Researcher: A cysteine just after two histidines is the most distinctive residue of this site on CsoR, a copper-sensing transcriptional repressor from Eubacteriales.

The target sequence is: MNSDKQKALQTLKTCRGQVEAIIKMLEDERYCIDISNQIIAAQGLLKKANKLILTQHMHHCLKEAASNEVERDVKIEEVVGIVNKLIDK

The starting minibinder, 69 residues long, is: MSKIEELMELEEEFIKVEEKLDKLEKKANKAAKKGKSSPEEIKKIVKAEKKDEKLLEKVLKKMLEVLSQ

Modeller: None of these binders has been made or assayed, so every structure and outcome is a prediction.

Researcher: True or false: swapping binder Asp22 to Trp, Glu49 to Tyr and Glu53 to Trp loosens binding.

Modeller: True, the variant is predicted to bind less tightly than the start. Acids on both helices become bulky aromatics, but neither design has a reliable pose to explain the loss.

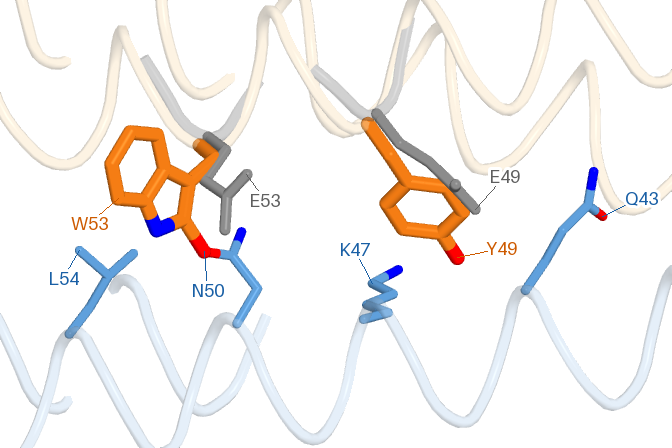
Glu49 to Tyr and Glu53 to Trp near target Lys47 and Asn50, with the old binder laid onto the new pose: old side chains gray, new ones orange, target residues blue. The close-ups each come from a single predicted structure, whose polar contacts are dashed; some don't hold up in repeat predictions, and the text doesn't count them.

Researcher: Can Glu25 to Ser, Leu60 to Gln and Leu64 to Phe be regarded as beneficial?

Modeller: No, they are predicted to be detrimental. The first helix loses an acid and the second loses two leucines, with the binder's placement still uncertain.

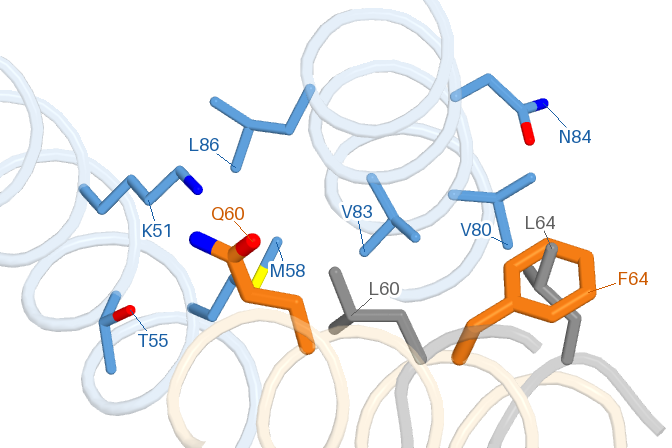
Leu60 to Gln and Leu64 to Phe, with target Met58, Val80 and Val83.

Researcher: Could Ile42 to His and Leu67 to Met weaken the interaction?

Modeller: Yes, weaker binding is expected. These swaps lie near opposite ends of the second helix, and no dependable contacts account for the result.

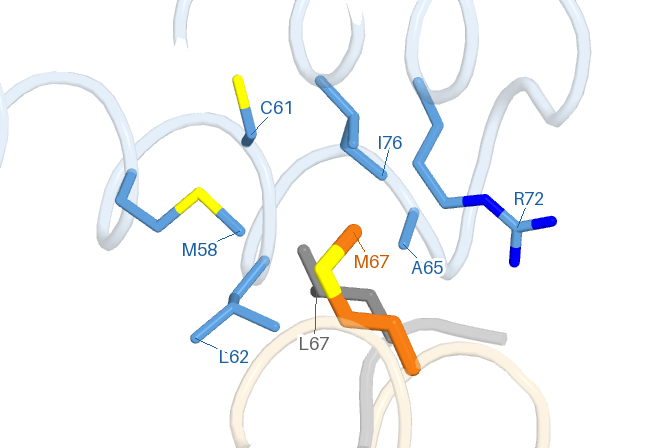
Leu67 to Met near target Cys61, Leu62 and Ile76, with the old binder overlaid on the new pose.

Researcher: What happens with Pro39 to Ile, Glu53 to Asp and Leu64 to Ser?

Modeller: Predicted binding deteriorates. These second-helix swaps leave the pose unresolved, and the start remains the best design so far.

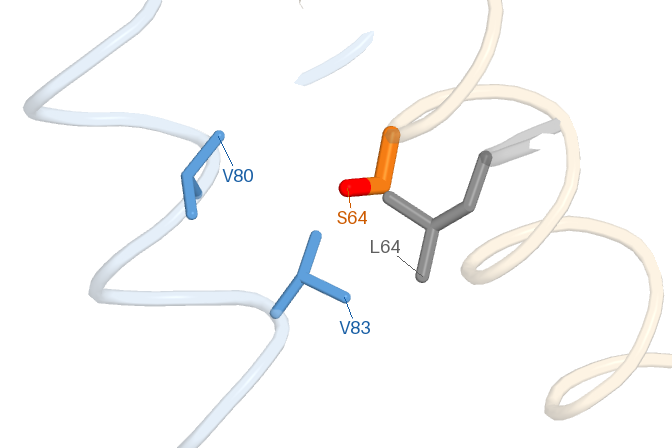
Leu64 to Ser, with target Val80 and Val83.

Researcher: True or false: the variant with Met63 to Trp and Ser68 to Arg binds less tightly.

Modeller: False; it is predicted to bind more tightly, and both swaps are kept. A credible pose appears, although the contacts at this end of the second helix hardly explain it. Trp63 has no consistent partner, and Arg68 only grazes target Val80.

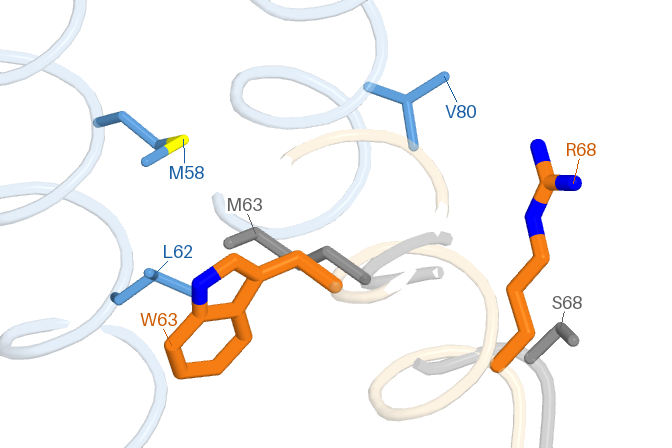
Met63 to Trp and Ser68 to Arg, with target Met58, Leu62 and Val80.

Researcher: Do Glu25 to Leu, Pro39 to Asp and Lys43 to Ala count as beneficial?

Modeller: No, they are predicted to be inconsequential and are dropped. On the first helix, Glu25 rests against target Leu45 and forms a salt bridge with Lys48, whereas Leu25 meets target Gly44. Asp39 trades proline's contact with target Asp34 for a hydrogen bond to Asn37, and Ala43 loses a faint touch there. The pose shifts, and gains and losses may cancel.

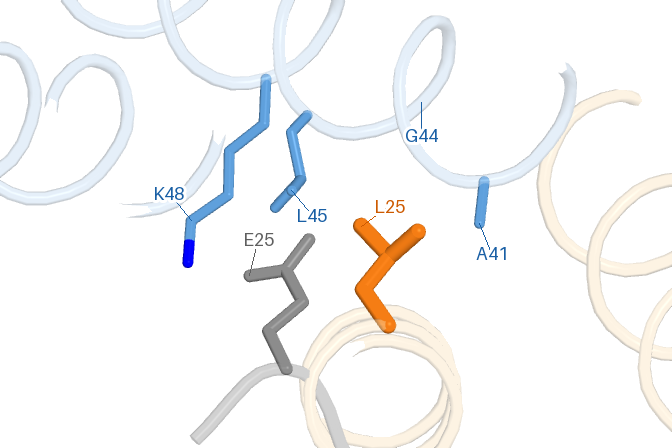
Glu25 to Leu, with target Gly44, Leu45 and Lys48.

Researcher: Could Ser37 to His, Pro39 to Tyr and Leu60 to Trp weaken binding?

Modeller: Yes, the predicted loss is large, and the pose becomes unreliable. In the best design so far, loop residue Ser37 hydrogen-bonds to target Gln38, Pro39 meets target Asp34, and Leu60 nestles against target Met58, Val83 and Leu86. Bulky rings may not fit, though no single swap can be blamed.

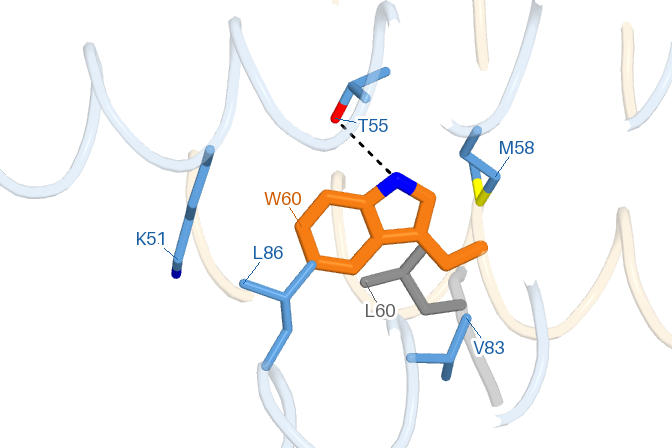
Leu60 to Trp, with target Met58, Val83 and Leu86.

Researcher: What happens when the binder carries Lys34 to Asp and Leu67 to Met?

Modeller: Modelled binding stays level, so neither is kept. Leu67 touches target Leu62, while the longer, flexible Met67 also reaches target Cys61, Arg72 and Ile76, with a backbone hydrogen bond to Arg72. Binder Asp34, ending the first helix, brushes target Arg30 where lysine has no steady partner. The pose is different, and the added contacts bring no net gain.

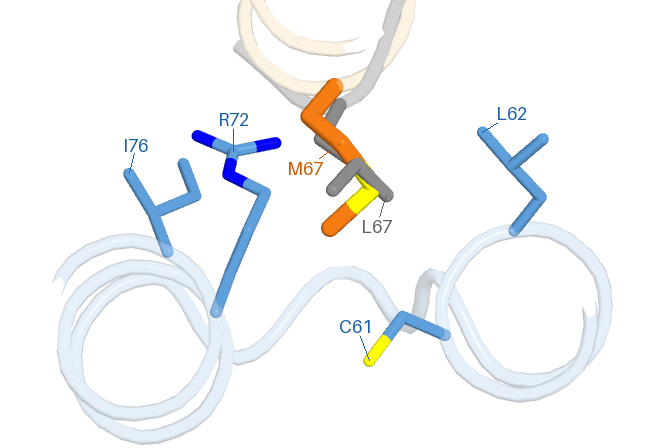
Leu67 to Met among target Cys61, Leu62, Arg72 and Ile76, with the old binder overlaid on the new pose.

Researcher: True or false: Asn29 to Gly with Pro39 to Asn loosens binding.

Modeller: True, according to the prediction. Asn29 lies against target Thr14 and Pro39 against target Asp34, but the variant cannot be placed with confidence. Glycine's flexibility may destabilize the first helix.

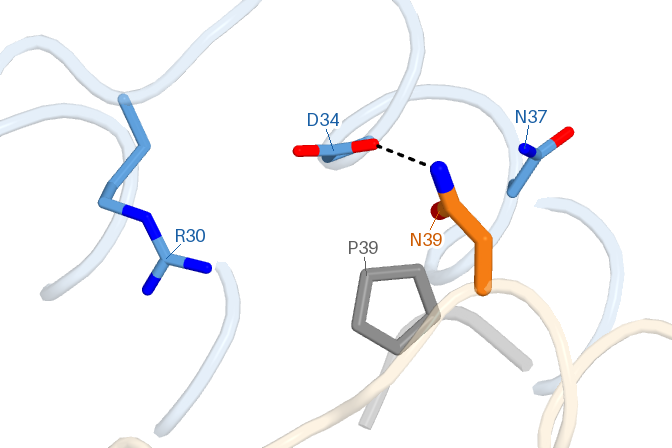
Pro39 to Asn, with target Arg30, Asp34 and Asn37.

Researcher: Can Phe14 to Tyr and Asn29 to Asp be considered beneficial?

Modeller: Yes, a benefit is predicted, and both first-helix swaps carry forward. Phe14 only skims target Lys51, whereas Tyr14, with its added hydroxyl, hydrogen-bonds to it. Asp29 keeps the contact with target Thr14. Elsewhere, binder Glu53 gains packing against target Lys89, while binder Asp52 loses its salt bridge to Lys51. The new hydrogen bond may help, but neither swap is isolated.

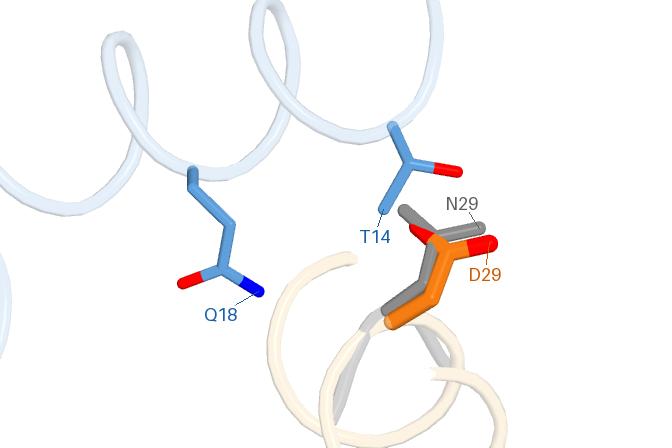
Asn29 to Asp, with target Thr14 and Gln18.

Researcher: Could Glu18 to Asp, Pro39 to Met and Ile42 to Asn weaken the interaction?

Modeller: Yes, it is expected to be far weaker, with no trustworthy pose. Glu18, on the first helix, pairs with target Lys51, Pro39 touches target Asp34, and Ile42 leans on target Asn37 and Gln38. A shorter acid may fall short of the lysine, and polar asparagine may pack less well than isoleucine.

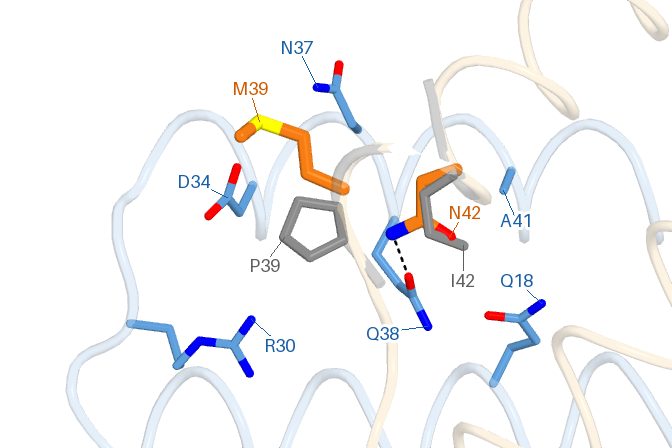
Ile42 to Asn and Pro39 to Met, with target Asp34, Asn37 and Gln38.

Researcher: What becomes of binding with Glu18 to Leu, Glu53 to Pro and Leu67 to Ala?

Modeller: It is predicted to deteriorate sharply, leaving no settled pose. The swaps remove the acids that pair with target Lys51 (from Glu18) and target Lys47 and Lys89 (from Glu53), plus the leucine covering target Val79 and Val80. Proline may also disrupt the middle of the second helix.

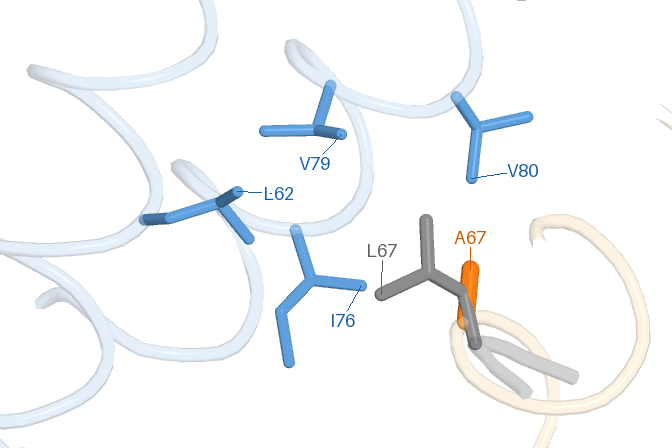
Leu67 to Ala near target Val79 and Val80, with the variant laid onto the earlier pose.

Researcher: True or false: the variant with Asp22 to Asn and Glu49 to Ala binds less tightly.

Modeller: True, computed binding is much weaker, and the pose is uncertain. Asp22 forms a salt bridge with target Lys48, and Glu49 lies against target Ala41. Both swaps remove negative charge near a lysine-rich surface, which plausibly reduces attraction.

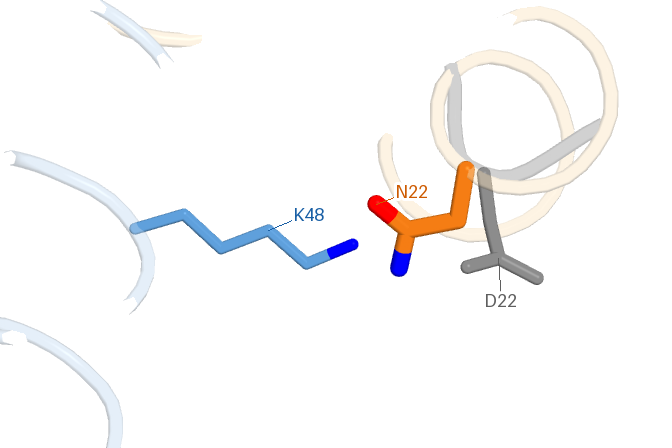
Asp22 to Asn beside target Lys48, with the variant laid onto the earlier pose.

Researcher: Can Glu25 to Phe, Glu53 to Asp and Leu67 to Met be regarded as beneficial?

Modeller: Yes, they are predicted to help, and all three are kept. Phe25 gives up the salt bridge to target Lys48 but lies across target Gly44, Leu45 and Lys48, where glycine probably leaves room for a ring. Asp53 pairs with target Lys47 and Lys51 instead of Lys47 and Lys89, and touches Ile87. Met67 exchanges target Val79 and Val80 for Cys61, Leu62 and Ile76.

The pose shifts, costing binder Tyr14 and Glu18 their bonds to target Lys51. Asp53 and Met67 also occur in earlier variants that bring no gain, so their value may depend on the surrounding sequence.

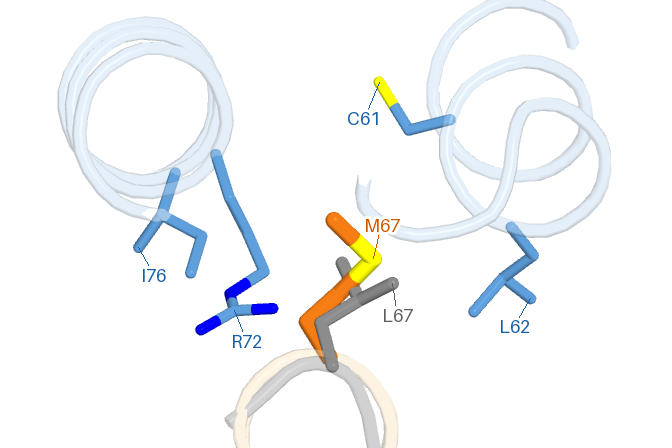
Leu67 to Met among target Cys61, Leu62 and Ile76, with the old binder overlaid on the new pose.

Researcher: Could Pro39 to Ser weaken the interaction?

Modeller: Unlikely; it is predicted to strengthen it, and the swap stays. At the start of the second helix, proline scarcely reaches target Asn37, while the small, polar serine hydrogen-bonds to it. Binder Ser38 gains a hydrogen bond to target Gln38, and binder Glu18 a salt bridge to target Lys48, though some packing against that lysine goes. This lone swap earns the credit, probably through those polar contacts.

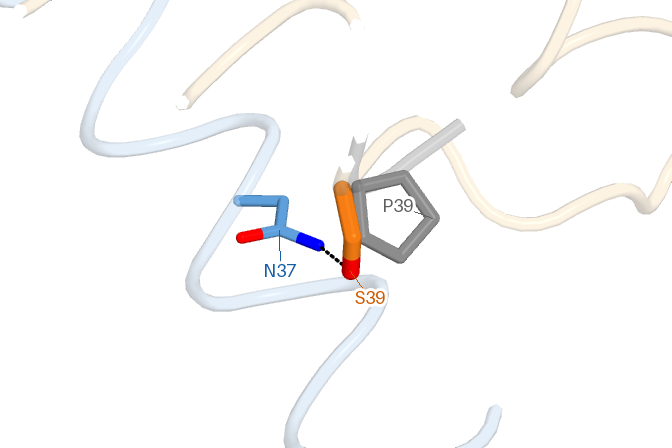
Pro39 to Ser, with target Asn37.

Researcher: What happens with Ala28 to Leu and Ser39 to Asp?

Modeller: Predicted binding deteriorates. On the first helix, Leu28 presses against target Gln38 and Ala41, where alanine only grazes Gln38. Asp39 keeps the bond to target Asn37 but brings its charge close to target Asp34. Repulsion or crowding could be responsible, though Asp39 also appears in an earlier variant that holds level, there replacing proline.

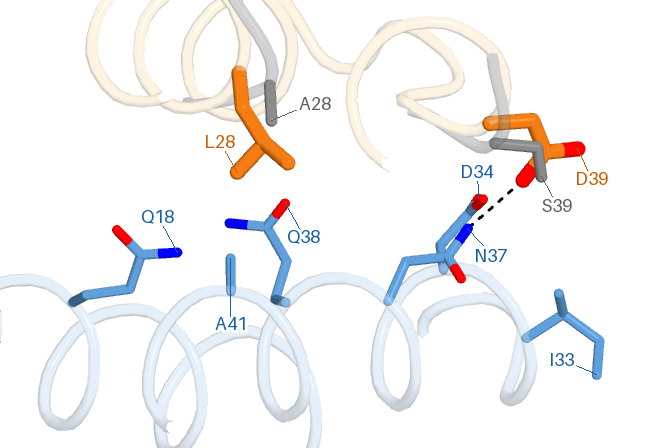
Ala28 to Leu and Ser39 to Asp, with target Asp34, Asn37, Gln38 and Ala41.

Researcher: True or false: Val59 to Phe with Leu60 to Val loosens binding.

Modeller: False; predicted binding is roughly equal, and neither second-helix swap is kept. Phe59 settles against target Met58, which valine hardly reaches. Val60 keeps target Val83 but trades Val80 for Met58. Binder Ser39 loses its hydrogen bond and binder Leu56 its contact with Val83, perhaps offsetting the new packing.

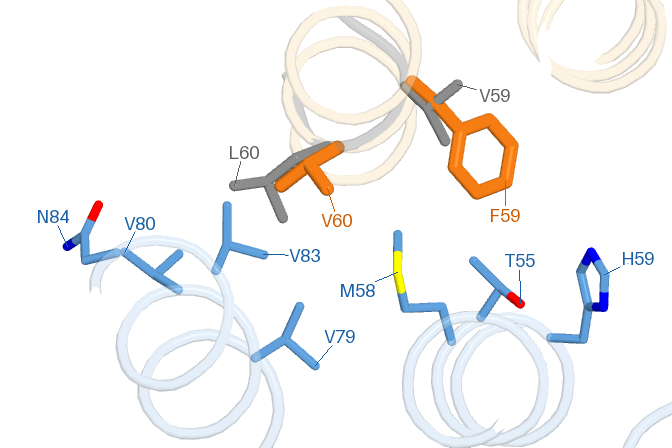
Leu60 to Val and Val59 to Phe, with target Met58, Val80 and Val83.

Researcher: Which design is best overall?

Modeller: The one combining Phe14 to Tyr, Glu25 to Phe, Asn29 to Asp, Pro39 to Ser, Glu53 to Asp, Met63 to Trp, Leu67 to Met and Ser68 to Arg. It is predicted to bind far better than the start, with a confidently modelled interface.

Its sequence is: MSKIEELMELEEEYIKVEEKLDKLFKKADKAAKKGKSSSEEIKKIVKAEKKDDKLLEKVLKKWLEVMRQ

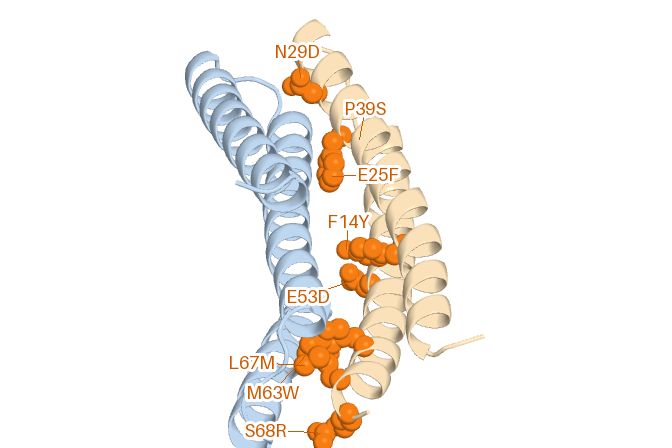
The whole final complex, with the target pale blue, the binder pale orange and side chains that differ from the start as orange spheres.

Researcher: What does this target want from a binder?

Modeller: The predictions favor hydrophobic side chains along the binder's second helix. Leu56, Leu60, Trp63, Leu64, Val66 and Met67 cover target Met58, Cys61, Leu62, Ile76, Val79, Val80 and Val83. Trp63, initially without a partner, ends up well packed and hydrogen-bonded to the backbone of target Met58.

They also favor acids facing the target's lysines: binder Glu18 and Asp22 for Lys48, Asp52 for Lys51, Asp53 for Lys47 and Lys51, and Glu57 for Lys89. Toward the loop, nonpolar binder Phe25 and Ile42 cover the surface around target Ala41, while small, polar Ser38 and Ser39 bond to target Gln38 and Asn37.

The warnings come from combined swaps, so they are less certain. The predictions argue against stripping those acids, putting proline or glycine inside a helix, making binder position 42 polar, shrinking 67 to alanine, or placing bulky residues at 39.